# Nanobody binding to a signal recognition particle protein

The target was a signal recognition particle protein from Eubacteriales, or possibly one domain of it. Its binding site was mostly helical, combining leucine, isoleucine and methionine side chains with a number of lysines.

Target sequence: MFERLGGNIQKKKLEKALEMLRNESPQELRRKLGQMDTQEILQKIDEFDPRKLNQMGISLDEIKSKVTERDFEKLVQVLGPDGAIIAQRLKSLLK

Starting nanobody (VHH) sequence: QVQLVESGGGLVQAGDSLRLACAASGIIFSNYDMGWFRQAPGKEREYIARIETDGDTAYYADSVKGRYTISRDNAKNTAYLQMNSLKPEDTANYYCAAEPVNILSVILGGYDYWGQGTQVTVSS

In silico complex, binder last:
Amino acid sequence: MFERLGGNIQKKKLEKALEMLRNESPQELRRKLGQMDTQEILQKIDEFDPRKLNQMGISLDEIKSKVTERDFEKLVQVLGPDGAIIAQRLKSLLK
Amino acid sequence: QVQLVESGGGLVQAGDSLRLACAASGIIFSNYDMGWFRQAPGKEREYIARIETDGDTAYYADSVKGRYTISRDNAKNTAYLQMNSLKPEDTANYYCAAEPVNILSVILGGYDYWGQGTQVTVSS
Repeated sequence: MFERLGGNIQKKKLEKALEMLRNESPQELRRKLGQMDTQEILQKIDEFDPRKLNQMGISLDEIKSKVTERDFEKLVQVLGPDGAIIAQRLKSLLK
Repeated sequence: QVQLVESGGGLVQAGDSLRLACAASGIIFSNYDMGWFRQAPGKEREYIARIETDGDTAYYADSVKGRYTISRDNAKNTAYLQMNSLKPEDTANYYCAAEPVNILSVILGGYDYWGQGTQVTVSS
């Protein structure tokens, strides 16, 4: 649907989300991410389905190609006590 | 408790305009991109418009570009869809949805919250 200029929305969202992760302060990131409950995040990881990504117009391979080890380290810093578990589970999904 | 409530749907004639509203509660609204989708009977849900958190950047499906305008009022926790020059093929149930803008939401899935929908019926 948005595949023309507007149809690359999911790719643009990935780029914007990575830019925010890399460039914003940990305090601002914690404020934005702190609305998400850890148990809800873990449940979404357990329910993860690559077909849902494809339906939104982005592939797991595209995400893998852009997300770095430093991005996961930043997530650990930002997500607090549960960050290491969440980041490890996400990293496992993206291997 | 997060709640998205659409309003403004109804029965109209071809060529008419309608304005839909999506009132949000239970979230920090300014942290979410807002989207509008529609689903006609027997068809797949169609993503038709999206507006970024600050209200300055909007995206549209080709099927509605030039006729629809998405906007938001962050002080009122409300997103809007102005629909002009309506056609019978615009008949659908219209849903708003909210997606947090962060890397977790991009990886794990798009829109976290959905409204129940508001019906728009356009007669010839």

Residues are numbered sequentially along each chain, not by an antibody scheme. At the start, the binder's CDR3 loop laid Ile103, Leu104, Val106, Ile107 and Leu108 against largely nonpolar surface, while its Glu52 and Glu99 formed salt bridges with target Lys16 and Lys13, respectively. Each design was made from the template, meaning the best design so far, and compared with it. All replacements were in the binder. The structures and the effects on binding came from computation, not from experiment.

1. Ile28Val/Leu104Pro ranked worse than the starting template. In CDR1, Ile28 had rested against target Gln35 and made a backbone hydrogen bond to it, while Leu104 in CDR3 had touched target Met36. The variant could not be placed reliably on the target. Proline may have distorted the loop, but this design did not separate the two replacements.

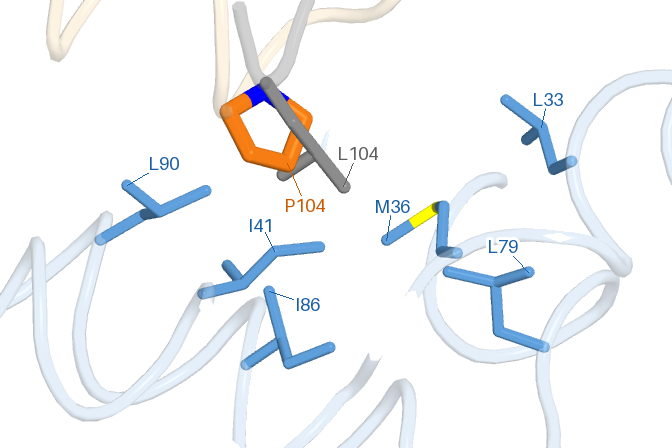
Leu104Pro near target Leu33, Met36, Ile41 and Leu90, with the old side chain in gray, the new one in orange and target residues in blue. Dashes in these pictures mark polar contacts in a single prediction; the description keeps to bonds found in a majority of the models.

2. Ile107Pro/Gly109Ser made the modelled interaction far weaker. Ile107 in CDR3 had packed against target Ile63 and Leu94, and Gly109 had only grazed target Lys52 and Met56. No dependable binding pose emerged. Losing a hydrophobic side chain, restricting the backbone at either position, or both could have been responsible.

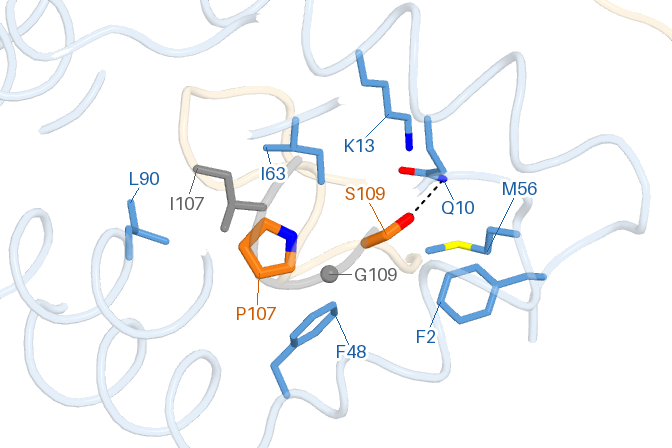
Ile107Pro/Gly109Ser with target Gln10, Phe48, Met56, Ile63 and Leu90.

3. With Tyr59Arg/Glu99Asp, the ranking stayed about the same, and the template was kept. In CDR2, Arg59 lay against target Ile9 as the tyrosine had, but brought a positive charge close to target Lys12. In CDR3, Asp99 preserved the salt bridge to target Lys13. Binder Glu52 gained a salt bridge to Lys12 and Ser105 a hydrogen bond to Lys13, so gains and costs may have cancelled.

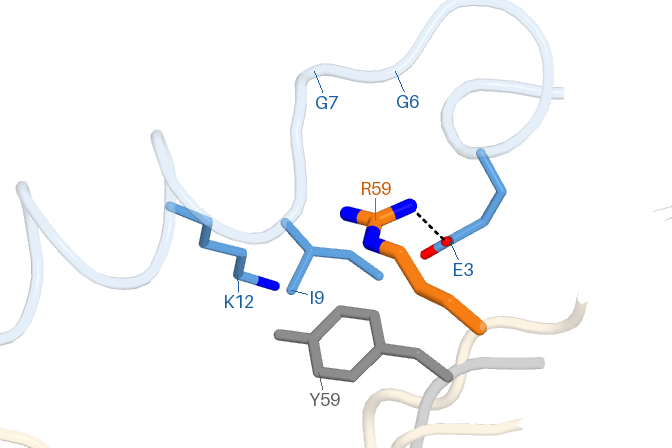
Tyr59Arg beside target Glu3, Ile9 and Lys12.

4. Ile28Val alone left the modelled interaction essentially unchanged and was not adopted. The shorter CDR1 residue gave up its packing and backbone hydrogen bond with target Gln35 and only brushed target Arg31. The Gln35 contacts therefore seemed to contribute little.

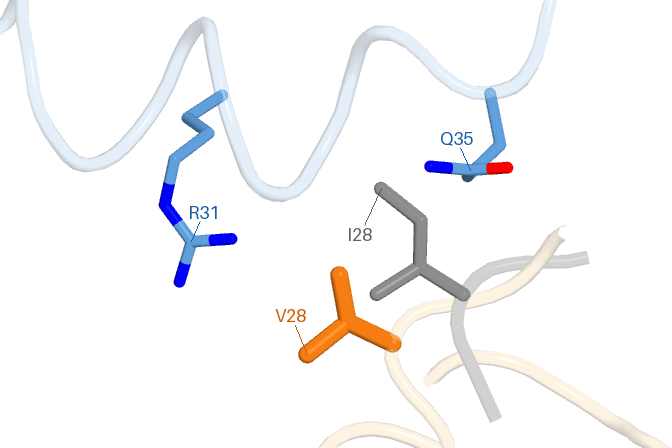
Ile28Val beside target Arg31 and Gln35.

5. Ile28Val/Tyr111Phe ranked far better and became the template. Tyr111 in CDR3 had made no lasting contact, whereas Phe111 packed against target Met36, Glu40, Ile41 and Lys44. Val28 now leaned on target Arg31 and Lys32, and binder Glu52 gained a salt bridge to target Lys12. Since Ile28Val alone had been neutral, the gain pointed to Tyr111Phe, at least alongside Val28. Without its hydroxyl, the ring probably settled more easily against nonpolar side chains.

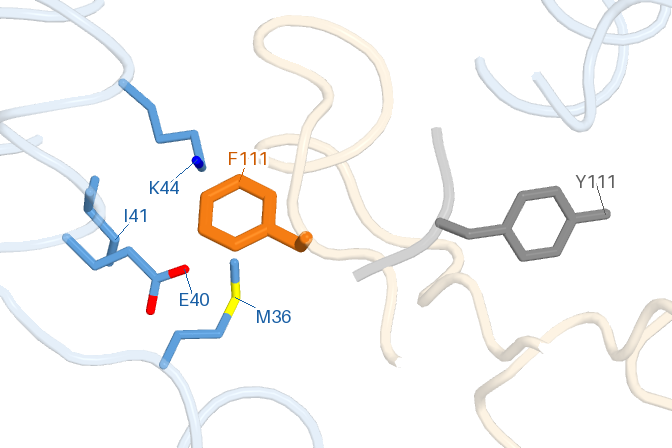
Tyr111Phe among target Met36, Glu40, Ile41 and Lys44, with the old binder superposed on the new pose.

6. The design carrying Leu104Pro was expected to be a far weaker binder. In the template, this CDR3 leucine had reached target Met36, Ile41 and Leu79, and with proline there was no credible pose. Proline has less reach, lacks a backbone NH and constrains the chain, any of which could have mattered. This replacement probably also explained design 1.

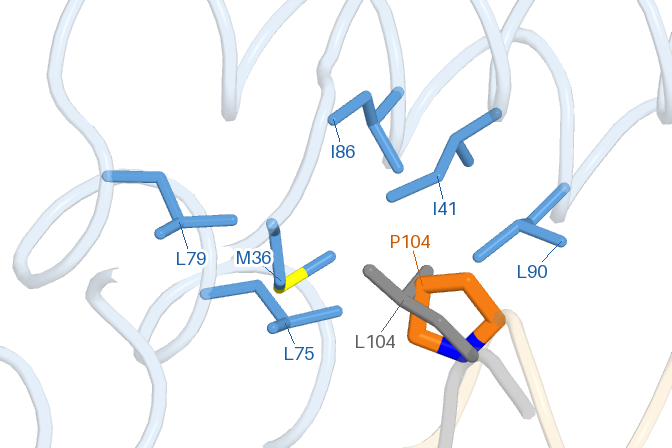
Leu104Pro with target Met36, Ile41, Leu79 and Leu90.

7. Tyr59Phe/Leu108Arg ranked far worse. Tyr59 in CDR2 had covered target Leu5, Gly6 and Ile9, and Leu108 in CDR3 had packed against target Lys44, Ile45 and Leu90. The variant's placement was too uncertain to show new contacts. A positive charge on nonpolar surface next to a lysine seemed the likelier problem, although neither replacement was tested alone.

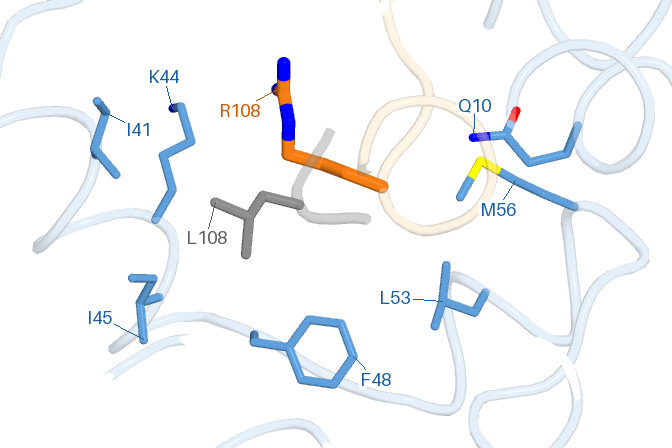
Leu108Arg near target Ile41, Lys44, Ile45 and Phe48, with the variant superposed on the earlier design's pose.

8. After Asn102Asp, the modelled interaction became far weaker. Asn102 in CDR3 had sat against target Leu33, and the variant found no convincing fit. Aspartate is almost the same shape as asparagine, so the likely cause was either a charge beside a hydrophobic residue or the loss of an amide that helped shape the loop.

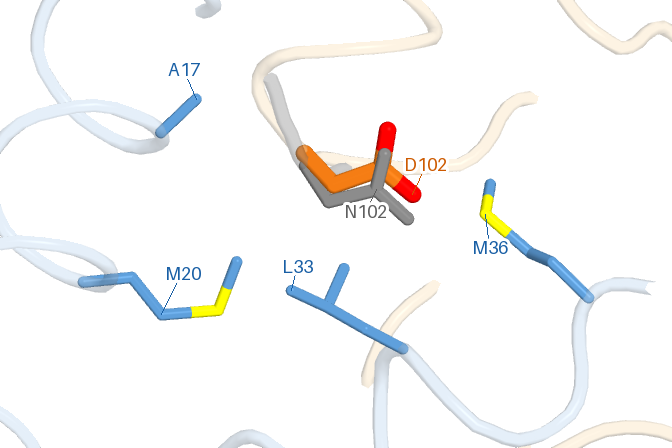
Asn102Asp with target Ala17, Met20, Leu33 and Met36.

9. Phe111His ranked worse than the template. The phenylalanine's packing against target Met36, Glu40, Ile41 and Lys44 disappeared, and histidine held no stable contact in its place. Binder Val106 also lost a backbone hydrogen bond to target Gln10. Together with the earlier tyrosine, this suggested that a nonpolar ring suited this CDR3 position better than one with polar groups.

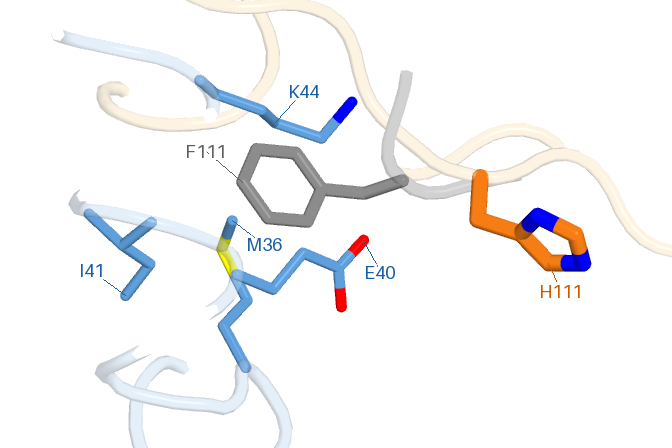
Phe111His beside target Met36, Glu40, Ile41 and Lys44.

10. Glu99Asp made the modelled interaction stronger and was carried forward. Glu99 in CDR3 had touched target Phe2 and formed a salt bridge with target Lys13, and Asp99 kept only the bridge. Binder Ser105 gained a hydrogen bond to Lys13, as in design 3, although Phe111 lost its packing with target Met36 and Glu40. The shorter acid may have arranged the loop better around the lysine. In design 3, Tyr59Arg or the different template could have hidden that benefit.

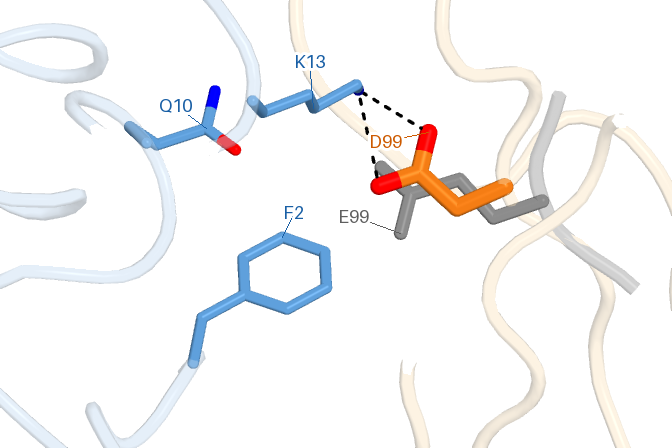
Glu99Asp with target Phe2, Gln10 and Lys13.

11. Pro100Glu gave a design expected to bind far more weakly. Pro100 in CDR3 had made a backbone hydrogen bond with target Lys13, and the variant had no reliable pose. An acid might seem suited to a lysine-rich site, but the proline's rigidity probably mattered more, by holding the backbone in position.

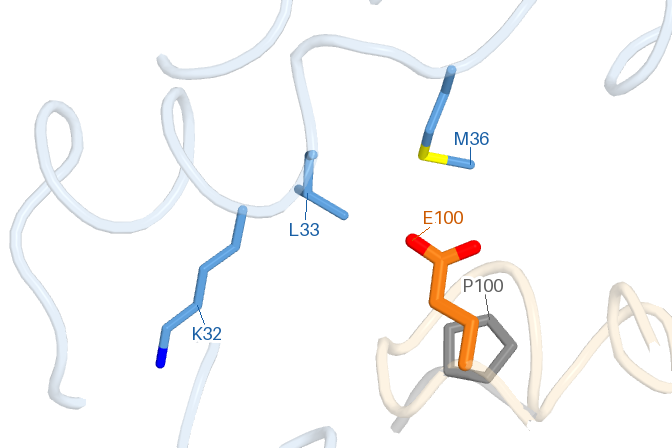
Pro100Glu with target Lys32, Leu33 and Met36.

12. Val28Ile/Gly110Phe ranked far worse. In CDR1, Val28 had packed against target Arg31, which Ile28 only skimmed. In CDR3, Gly110 had lacked a persistent contact, whereas Phe110 reached target Met36 and Lys44. Binder Leu108 gained packing too, but Val101, Ser105 and Ile107 lost their respective contacts with target Lys16, Lys13 and Leu90. Isoleucine and valine had ranked alike in design 4, so the bulky ring was the likelier cause, though it was not isolated.

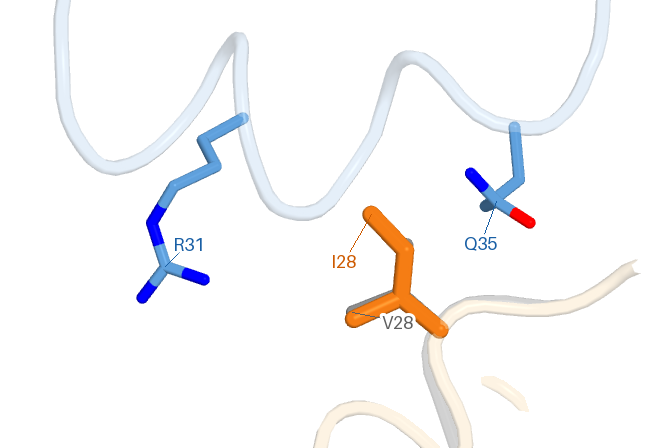
Val28Ile near target Arg31 and Gln35, with the old binder superposed on the new pose.

13. With Ile27Thr/Val106Gln, the modelled interaction got far weaker. Ile27 in CDR1 had not consistently touched the target, while Val106 in CDR3 had rested on target Lys13 and Leu14. The new complex could not be modelled with confidence. A longer, polar glutamine plausibly fitted the valine's space poorly, but an effect of Thr27 could not be excluded.

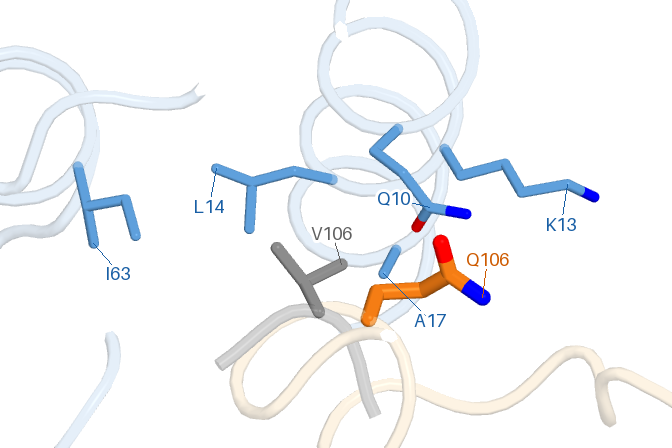
Val106Gln among target Gln10, Lys13, Leu14, Ala17 and Ile63.

14. The Val106Lys/Asp112Leu design was expected to be a far weaker binder. Within CDR3, Val106 had packed against target Lys13 and Leu14, and Asp112 had formed a salt bridge with target Lys44. No trustworthy pose remained. Either replacement could have been costly, since lysine would put like charges together and leucine could not keep the salt bridge.

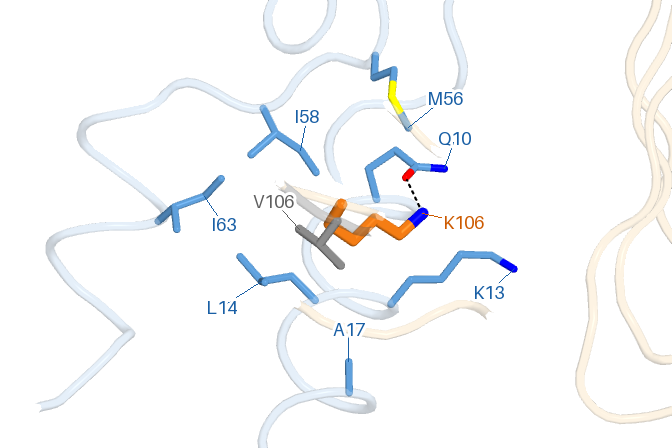
Val106Lys among target Lys13, Leu14, Met56 and Ile63.

15. Gly109Val ranked far worse. This CDR3 glycine had made only glancing contact with target Met56, so lost packing did not explain why the variant lacked a clear pose. The loop may have needed a backbone conformation that glycine adopts easily, or had no room for a branched side chain.

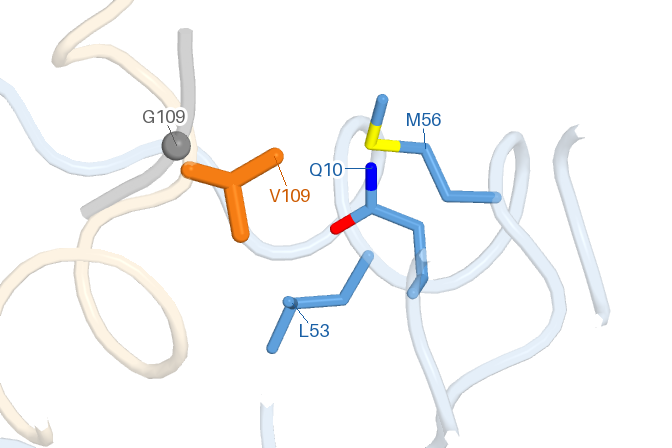
Gly109Val near target Gln10, Leu53 and Met56.

16. Val101Asn made the modelled interaction far weaker. Val101 in CDR3 had lain against target Lys13 and Lys16, whereas asparagine only brushed target Lys13, Ala17 and Met20. The binder shifted, and its Glu52 lost the salt bridges to target Lys12 and Lys16, although Ile107, Leu108 and Phe111 found new packing. Valine probably suited the hydrocarbon stems of the lysines better than a polar amide did.

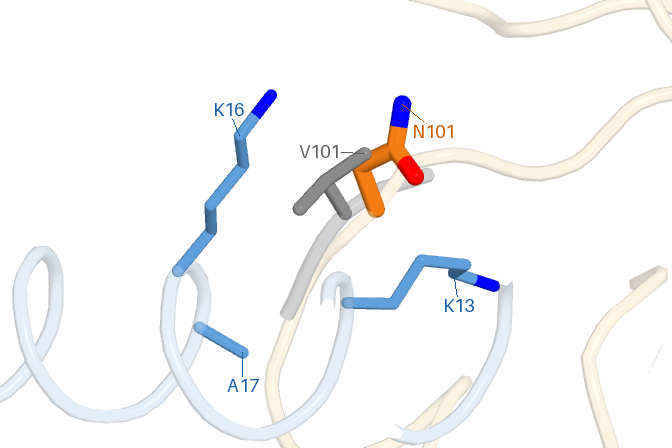
Val101Asn beside target Lys13, Lys16 and Ala17.

The best overall was design 10, which carried Ile28Val/Glu99Asp/Tyr111Phe. It ranked far better than the starting nanobody, and its interface was predicted with moderate confidence.

Final sequence: QVQLVESGGGLVQAGDSLRLACAASGIVFSNYDMGWFRQAPGKEREYIARIETDGDTAYYADSVKGRYTISRDNAKNTAYLQMNSLKPEDTANYYCAADPVNILSVILGGFDYWGQGTQVTVSS

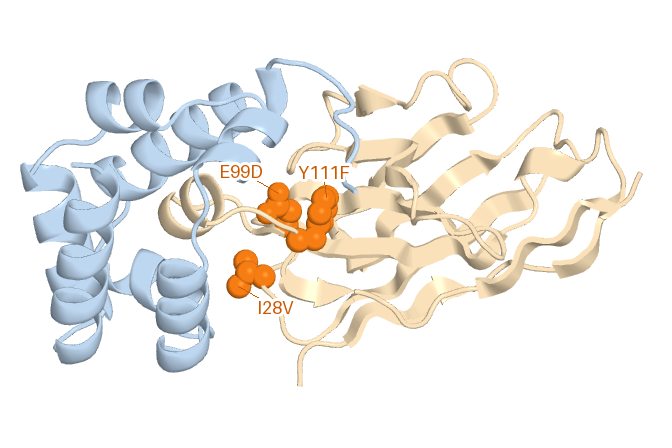
The whole final complex, with the target in pale blue, the binder in pale orange and the side chains of Ile28Val/Glu99Asp/Tyr111Phe as orange spheres.

The predictions favored a binder whose CDR3 carried most of the interface on aliphatic side chains. Binder Val101 and Val106 lay around target Lys13, Leu104 on target Met36 and Leu90, Ile107 on target Ile63 and Leu90, and Leu108 on target Lys44 and Ile45. Phenylalanine was preferred to tyrosine or histidine at binder position 111, although its packing did not persist in the final model. Outside CDR3, binder Tyr47 and Tyr59 covered the target's N-terminal stretch, and position 28 accepted either isoleucine or valine in the starting background.

Around this core, the models favored acids placed to meet the target's lysines: binder Glu52 for Lys12 and Lys16, Asp112 for Lys44, and the short Asp99, supported by Ser105, for Lys13. Extra acids at binder positions 100 and 102 were strongly disfavored, so placement appeared to matter more than net charge. The predictions also argued against proline at 104, asparagine at 101 and valine at 109. Less directly, because the evidence came from paired replacements, they argued against polar or positive side chains at 106 and 108, proline at 107 and bulk at 110. Overall, they favored keeping Pro100, Asn102, Gly109 and Gly110, probably to preserve the shape of the loop that presented the hydrophobic side chains.